# Fitting a Minibinder to the Loops of a Cupredoxin Domain

The binder covered a surface made almost entirely of loops on its target, a cupredoxin domain-containing protein. These loops offered a mixture of aromatic rings, small polar side chains and backbone groups. Both the structures and the effect of each change on binding were computed rather than measured.

Target sequence: MSSTPHPRRTASLVSAAAAALLLATACTSGNGSSTATSTATAPSPASSATTAGAPQITMKNFAFSPTTLTVKAGQKVTVANDDSTAHTVTAAQGKTFDTGNVAPGKTGTFTAPAKSGSYPFVCTYHANMKGTLIVR

Starting binder, a 69-residue helical minibinder: QLSFEEILDDYKRFLKDFEAKGDKDMAEMLRSEIKEFEELAAQGEAEKAEEIMQASHPRMVEIYRERLR

Backbone model:
């Protein structure tokens, strides 16, 4: 009997959008991969991935994403910490790169080594956090 | 092998020592870490928290000894 003035939420709108993601629709025909084959193989992964944005490592759930990142020698790498605790990206050997402490919600950067090769890295605080930087 | 509570107690002790030394970076890191692990336990994810803490604790002891010298 007490009047309960709970403001009615107009929550009715949200449901409409889901259908769009059935992208399989547009290509449901499963037609061929032939259309984009020649272009998708060569240009897409190289040009889009490398030029669309600076290379980035995300730290979340005590893990690096991606766990393997390919960059060019001397390229700056952005590191985003999406966890609630601090992390680092630190070269496993030789101290060739180290972001230092990247606080929760913050970003850091490091510069990829000048010499091509494979460079394992870890978080200084959480030894199970591992990744690999491939420098070409 | 230490229990979740024993490791958490170690982290709280490390936090106090870093605060007394004025090491703000380590103090903030440990404060955040303790909070995260306590929240995981409260959400019923204590096993996940323990797995992470067990793997990380030896490293944290090394860091503690080196930075508190």
């Amino acid at each position: 009997m007490s009047s309960t003035p709970h403001p009615r939420r107009t929550a009715s709108l949200v449901s409409a959008a889901a259908a769009a993601l059935l992208l399989a629709t547009a290509c449901t025909s499963g037609n061929g991969s032939s259309t984009a084959t020649s272009t998708a193989t060569a240009p897409s992964p190289a040009s889009s991935a490398t030029t669309a944005g600076a290379p980035q490592i995300t730290m979340k759930n005590f893990a690096f994403s991606p766990t393997t990142l390919t960059v060019k020698a001397g390229q700056k790498v952005t590191v985003a910490n999406d966890d609630s605790t601090a992390h680092t990206v630190t070269a496993a050997q030789g101290k060739t790169f180290d972001t230092g402490n990247v606080a929760p919600g913050k970003t850091g950067t490091f510069t990829a080594p000048a010499k091509s090769g494979s460079y394992p890295f870890v978080c200084t605080y959480h030894a199970n956090m591992k990744g690999t930087l491939i420098v070409r | 092998q230490l229990s979740f509570e024993e490791i958490l107690d170690d982290y709280k002790r490390f936090l106090k020592d870093f605060e007394a030394k004025g090491d703000k970076d380590m103090a903030e890191m440990l404060r955040s870490e303790i909070k995260e692990f306590e929240e995981l336990a409260a959400q019923g994810e204590a096993e996940k928290a323990e797995e992470i803490m067990q793997a990380s604790h030896p490293r944290m002891v090394e860091i503690y000894r080196e930075r508190l010298r």

The binder faced the target with its second and third helices. Its E36, F37 and I52 gathered around the target's F62, while M29 lay against the target's A86 and Y125. Binder S32 met target T85, and binder E33 hydrogen-bonded to target T85 and H126. Binder S56 and I63 rested on target H126 and Y125, respectively.

All substitutions were made in the binder. Each trial was built on and compared with the reference, the best design up to that point.

## Trial 1: I63V

Predicted binding after I63V was weaker. In helix 3, I63 had rested against the ring of the target's Y125. Valine is one carbon shorter and may have covered the ring less well, but the variant could not be placed reliably on the target, so its contacts were unknown. The starting design remained the reference.

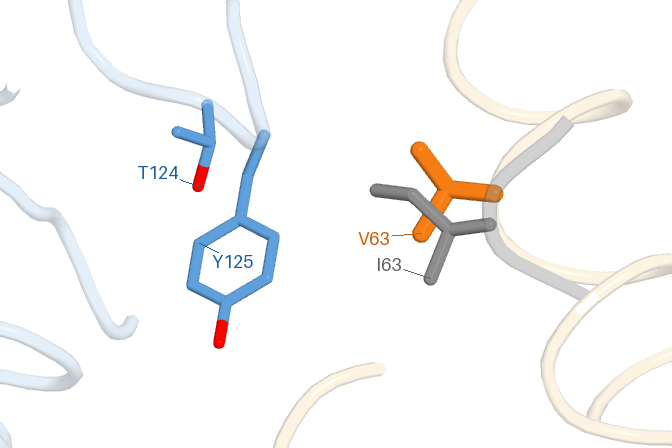
I63V near target T124 and Y125, with the old side chain gray, the new one orange and target residues blue. Each close-up shows one of several predicted models, with close polar atoms joined by dashes; only those that persist from model to model count as bonds in the text.

## Trial 2: E36Q + S56W + R69Q

The model suggested that E36Q + S56W + R69Q left affinity lower than before. E36 had lain against target F62 and S56 against target H126, while the terminal R69 had no lasting contact. No dependable binding arrangement emerged. Tryptophan's large indole might have crowded the space serine occupied, although the three effects could not be separated. None of the substitutions was kept.

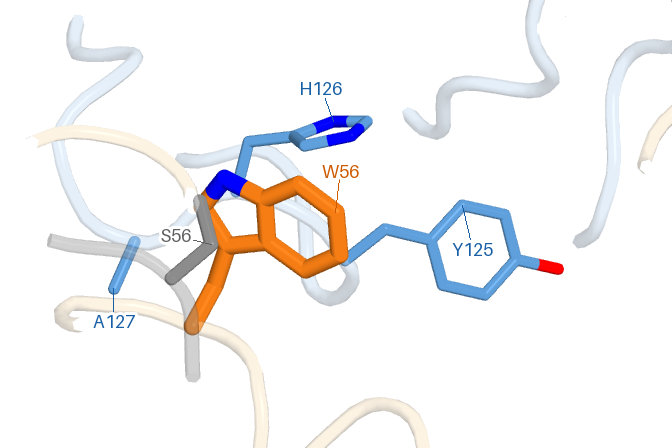
S56W beside target Y125, H126 and A127.

## Trial 3: M29I + E36Q + S56V

Introduced into the binder, M29I + E36Q + S56V compromised the predicted affinity. These positions had met the target at A86 and Y125, at F62, and at H126, respectively. Isoleucine and valine branch close to the backbone and may have fitted less easily than flexible methionine and small serine. With the binder's placement uncertain, this remained conjecture, and the reference stood.

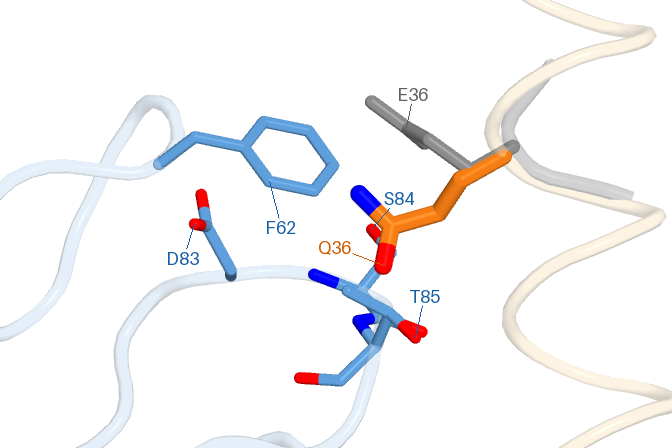
E36Q near target F62, D83, S84 and T85, with the variant laid onto the earlier design's pose.

## Trial 4: M26Q + E33F + A55E

Binding after M26Q + E33F + A55E was computed to be weaker. M26 had only grazed target Y125, and A55 target N128, but E33 had hydrogen-bonded to target T85 and H126. A phenylalanine side chain cannot make those bonds, which offered a plausible explanation. The other substitutions could also have contributed, and the modelled complex was too uncertain to decide. The variant was set aside.

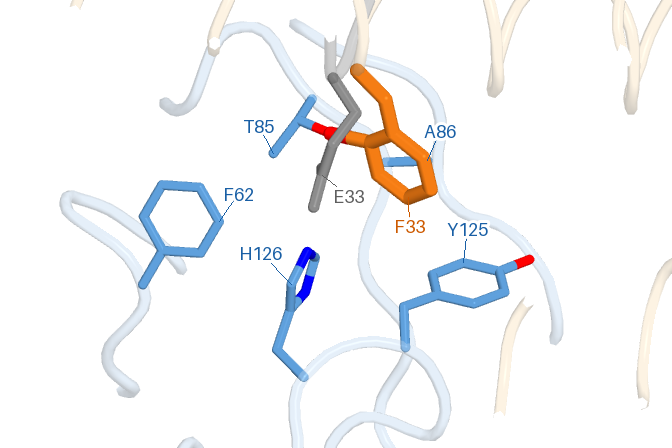
E33F among target F62, T85, A86, Y125 and H126.

## Trial 5: E33L + E36Q + R59N

In the model, E33L + E36Q + R59N lowered affinity for the target. Leucine removed the carboxylate that had bonded to target T85 and H126. Glutamine neutralized the side chain beside target F62, and asparagine shortened one that had brushed target T124, Y125 and A127. The new contacts could not be established, but a second setback with a nonpolar residue 33 suggested that its hydrogen bonds mattered. The reference was unchanged.

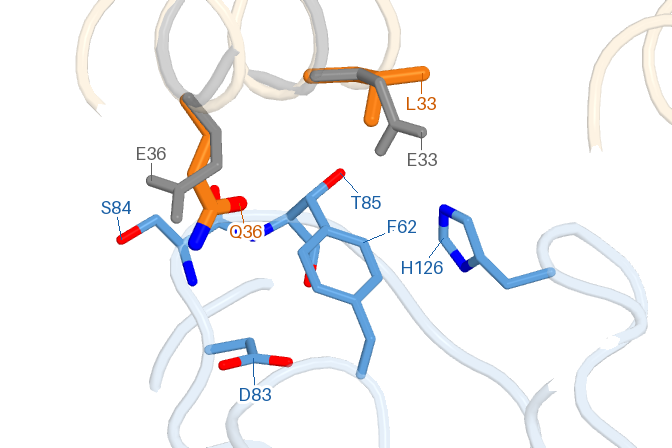
E33L + E36Q near target F62, D83, S84, T85 and H126, with the variant laid onto the earlier design's pose.

## Trial 6: E33D + E36Q

The pair E33D + E36Q gave an improved predicted affinity. D33 retained the hydrogen bonds to target T85 and H126 and still lay against the histidine, while Q36 stayed against target F62.

Since the partners were unchanged, the contacts alone did not explain the gain. Aspartate has less flexibility to lose on binding than glutamate, and neutral glutamine may have been more comfortable near the target's acidic D83. Neither substitution was tested alone, though E36Q was evidently tolerable despite its presence in earlier setbacks. This variant became the reference.

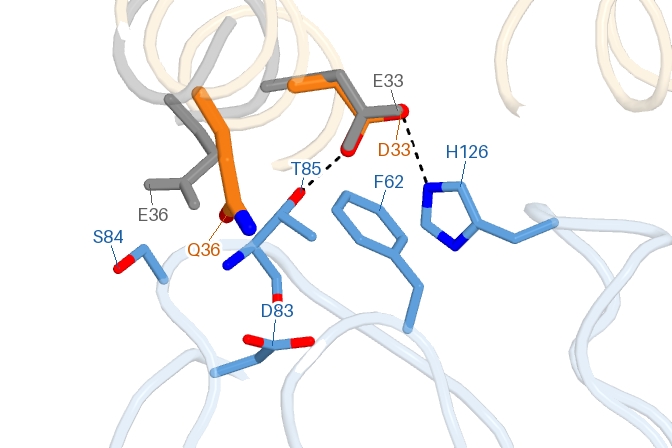
E33D + E36Q facing target F62, D83, S84, T85 and H126.

## Trial 7: Q43K + A55V

Modelled binding after Q43K + A55V was stronger. In helix 3, A55 had scarcely reached target A127 and N128, whereas valine, with two more methyl groups, settled against both. Position 43 in helix 2 had no persistent target contact before or after. Better filling at position 55 was therefore the likelier cause, although an effect of the added charge could not be excluded. Both substitutions were carried forward.

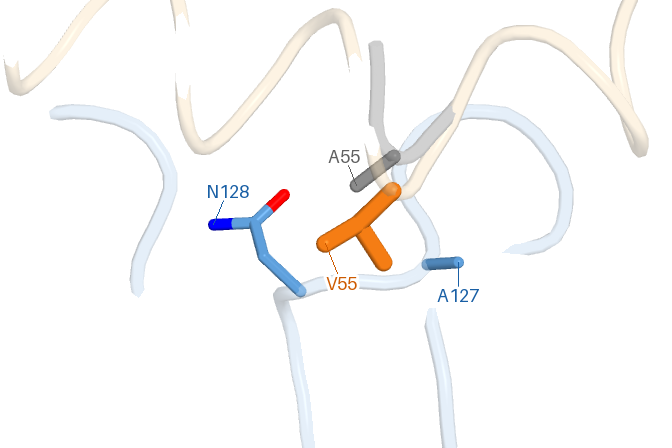
A55V next to target A127 and N128.

## Trial 8: M26L + I52H

The model suggested that M26L + I52H left affinity far lower than before. M26 had lightly touched target Y125, while I52 in helix 3 had fitted against target F62 and N128. A flat, polar imidazole may have been a poor replacement for isoleucine's hydrocarbon shape. However, the variant found no reliable position on the target, and M26L might have shared responsibility. Both were discarded.

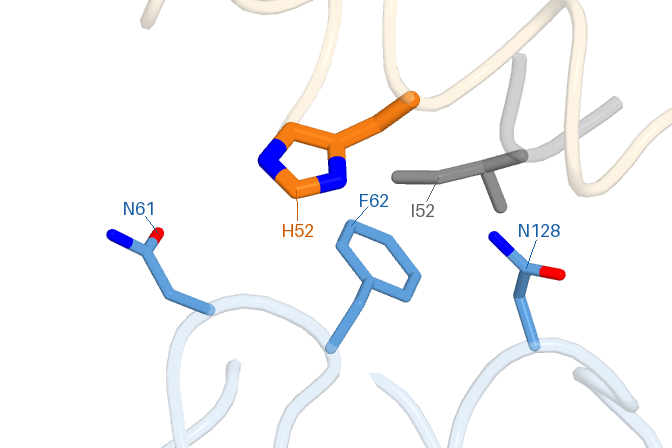
I52H near target N61, F62 and N128.

## Trial 9: I52L

Introduced alone, I52L severely compromised the predicted affinity. Leucine matches isoleucine in size and nonpolar character but branches one carbon farther from the backbone. The result suggested that the fit against target F62 and N128, or the helix packing behind it, depended on exact shape. No trustworthy complex was obtained to show what had shifted. The reference kept I52.

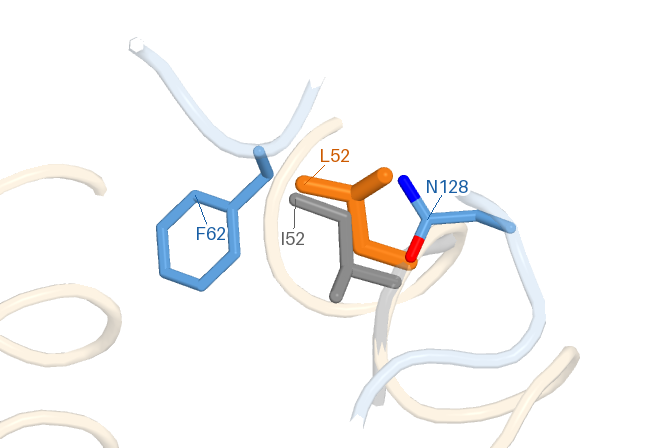
I52L beside target F62 and N128, with the variant laid onto the earlier design's pose.

## Trial 10: K48S + I52L

Predicted binding after K48S + I52L was much weaker. K48 in helix 3 had only skimmed target N61, and shortening it did not rescue the leucine variant, whose placement was again unresolved. Losing isoleucine beside target F62 and N128 was probably enough to account for the result. Neither substitution was retained.

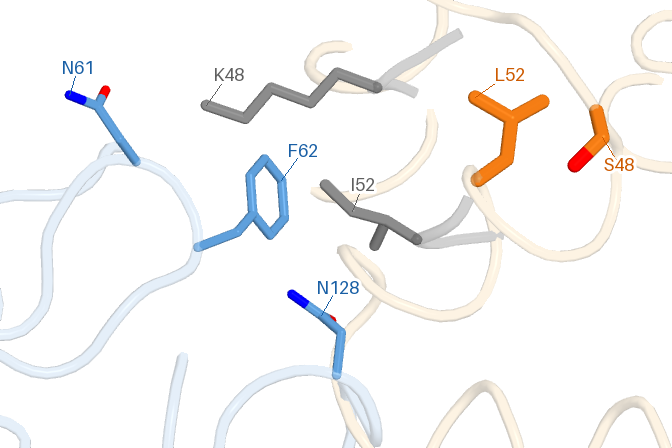
K48S + I52L near target N61, F62 and N128, with the variant laid onto the earlier design's pose.

## Trial 11: S32G + K35R + L40M

According to the model, S32G + K35R + L40M raised affinity for the target. All three lay in helix 2. Glycine gave up serine's hydrogen bond to the backbone of target S84 and kept only slight contact with S84 and T85. R35 just reached target S84, and M40 met target F62, which leucine had not steadily touched.

Nearby, binder D33 gained a hydrogen bond with target T85 involving the backbone. Binder Q36 gained contact with target D83 and a bond to the S84 backbone. Removing the serine side chain may have let the helix settle closer while flexible methionine extended the cover over F62, but the credit could not be divided. The variant became the reference.

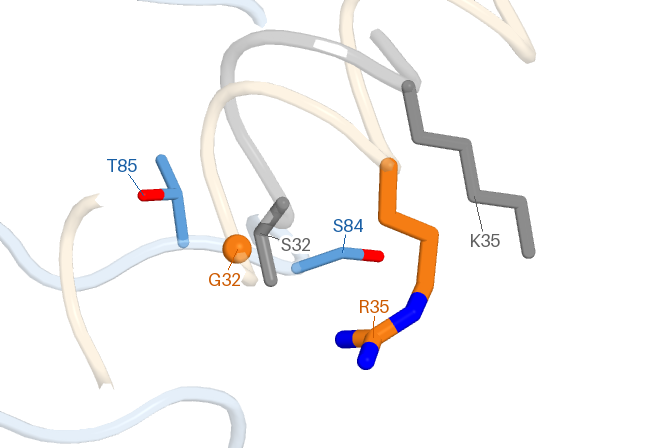
S32G + K35R alongside target S84 and T85.

## Trial 12: D25E

On its own, D25E improved the computed affinity. Aspartate in helix 2 had hardly reached target N101, whereas glutamate, longer by one methylene, lay against it. Elsewhere, binder R59 gained a hydrogen bond to the backbone of target C123, and binder Q36 lost some contact with target S84. Extra reach at the same charge probably helped, as might glutamate's greater preference for helices. E25 joined the reference.

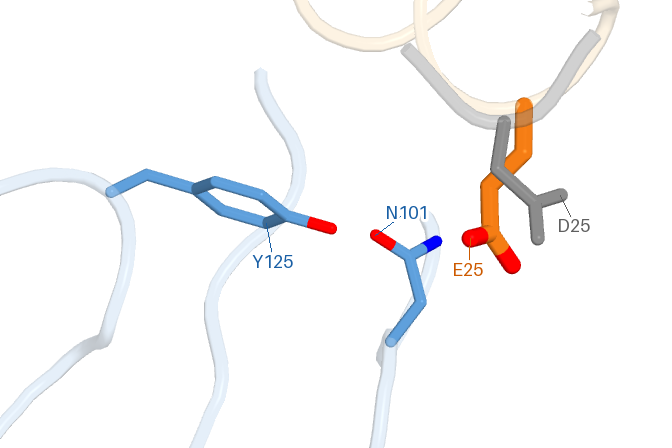
D25E near target N101 and Y125.

## Trial 13: M29I + S56V

Binding after M29I + S56V was predicted to be far weaker. I29 still met target Y125 but lacked methionine's contact with A86 and its backbone hydrogen bond with T85. V56 leaned on target H126 but had no hydroxyl to continue serine's bond to the A127 backbone.

Binder E25, M40 and I52 also lost their close contacts with target N101, F62 and N128, respectively. New hydrogen bonds, from binder E25 to target Y125 and binder E39 to target S84, apparently did not compensate. The reference stood.

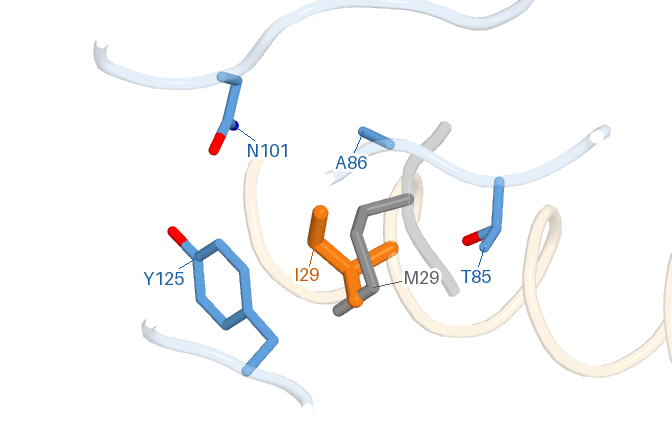
M29I among target T85, A86, N101 and Y125.

## Trial 14: S56V + M60L

The model suggested that S56V + M60L left affinity far below that of the reference. Valine again traded the bond to the target's A127 backbone for contact with H126, and L60 failed to maintain methionine's contact with target Y125. Binder M26 also slipped from Y125, I52 from target N128, and R59 lost its bond to target C123. The spread of losses suggested that helix 3 had been unseated. The pair was dropped.

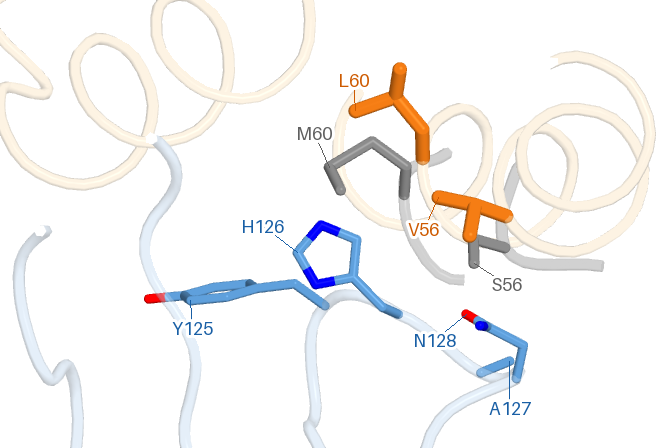
S56V + M60L facing target Y125, H126, A127 and N128.

## Trial 15: M29I + S56V + R69Q

Together, M29I + S56V + R69Q greatly reduced the expected affinity. Position 69 made no stable target contact in either form. I29 preserved the backbone bond with target T85 this time but still missed A86, and V56 again lacked the bond to target A127. Binder I52, R59 and M60 lost their holds on target N128, C123 and Y125, respectively. Added contacts from binder R35 and E39 to target S84 seemed a poor exchange, and the variant was not kept.

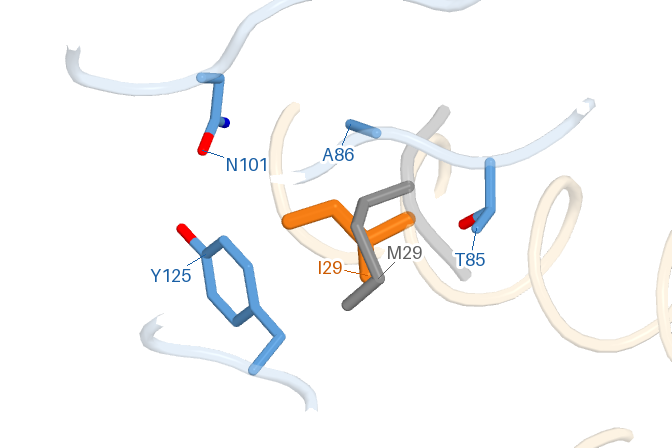
M29I in the vicinity of target T85, A86, N101 and Y125.

## Trial 16: I7Y

Predicted binding after I7Y was about the same. Position 7 lay in helix 1, away from the interface, and neither residue engaged the target. The larger aromatic side chain appeared to be tolerated without benefit, so the reference kept isoleucine.

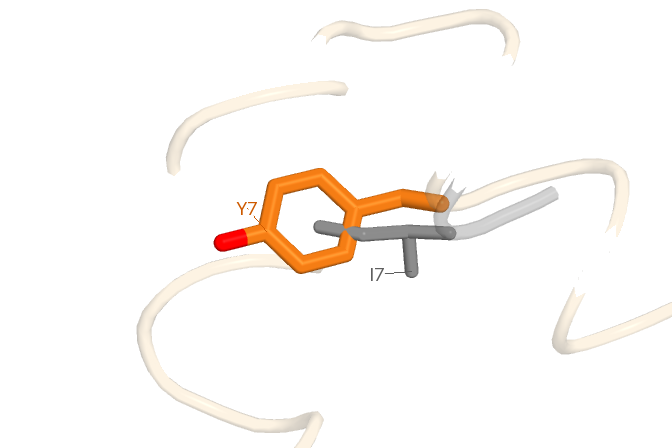
I7Y, with no target residue close enough to be drawn.

## Trial 17: E39D

In the model, E39D left affinity roughly where it was. Neither glutamate nor aspartate at this helix 2 position held a steady target contact. Shortening the side chain while preserving its charge thus had little to disturb. E39 was retained.

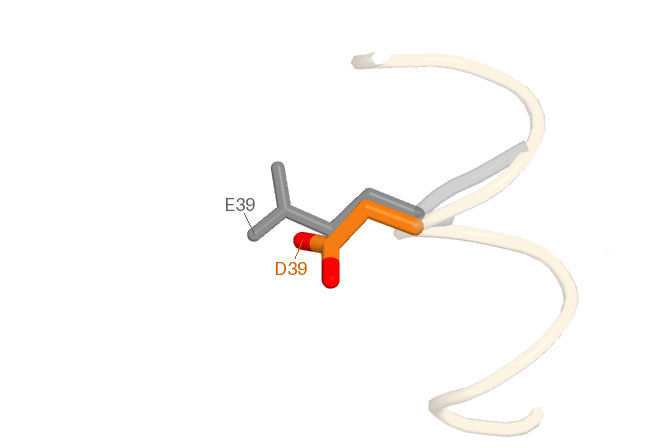
E39D, with no target residue near enough to appear.

## Trial 18: F14M + M29I + S56V

Introduced into the binder, F14M + M29I + S56V sharply compromised the predicted affinity. Position 14 in helix 1 stayed clear of the target. I29 kept target T85 and Y125 but lost A86, and V56 touched target H126 instead of bonding to A127.

Binder E25 exchanged target N101 for a hydrogen bond to Y125, and binder R35 and E39 gained contacts with target S84. Binder I52 lost target N128, and R59 its bond to C123. The recurring losses along helix 3 pointed toward S56V, although it was never tested alone. The reference was unchanged.

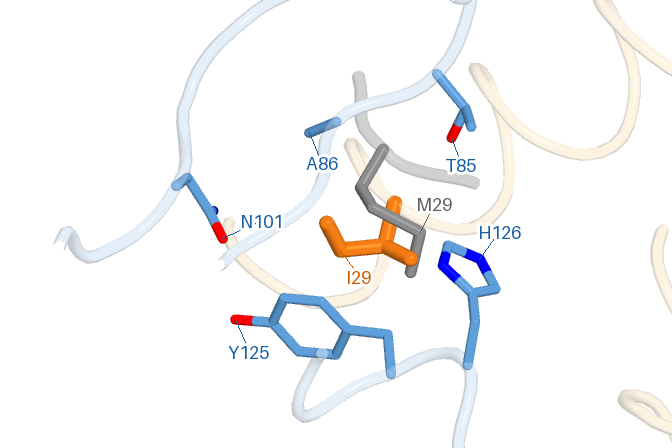
M29I surrounded by target T85, A86, N101, Y125 and H126.

## The best design

The best design came from trial 12 and carried D25E + S32G + E33D + K35R + E36Q + L40M + Q43K + A55V. Its predicted binding was far stronger than that of the starting design, and its interface was modelled with confidence.

Final sequence: QLSFEEILDDYKRFLKDFEAKGDKEMAEMLRGDIRQFEEMAAKGEAEKAEEIMQVSHPRMVEIYRERLR

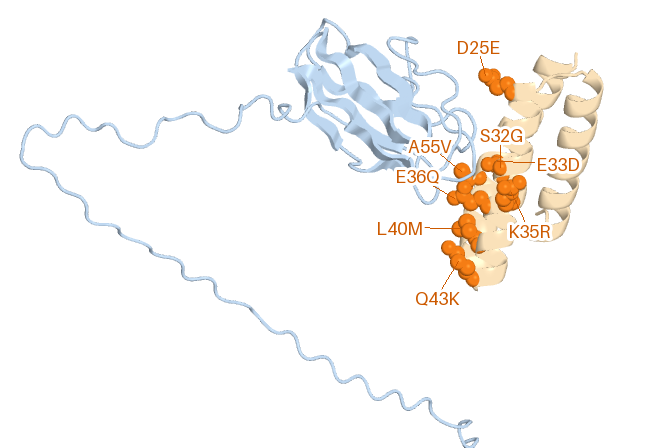
The whole final complex, with the target pale blue, the binder pale orange and side chains that differ from the start as orange spheres.

## What this target wants from a binder

The predictions favored closely fitted cover for the target's exposed aromatic rings. Target F62 was enclosed by binder Q36, F37, M40 and I52, with isoleucine preferred at 52 even over leucine. Target Y125 was covered by methionines at binder positions 26, 29 and 60, and isoleucine was preferred to valine at 63. At the margins, a little more reach suited the site: valine at 55 against target A127 and N128, and glutamate at 25 against target N101.

The favored polar side chains matched the loops' hydrogen-bonding groups. Binder D33 bonded to target T85 and H126, and Q36 to target D83 and the backbone of S84 and T85, with glycine accommodated nearby at 32. On helix 3, S56 and R59 bonded to the target backbone at A127 and C123.

The predictions argued against replacing I52 or shortening I63. Less directly, since these substitutions came only in combinations, they disfavored nonpolar residues at 33, larger hydrophobic residues at 56, and branched replacements for M29 or M60. Overall, they favored small extensions of contact that preserved both the fit around the rings and the hydrogen bonds to the target's backbone.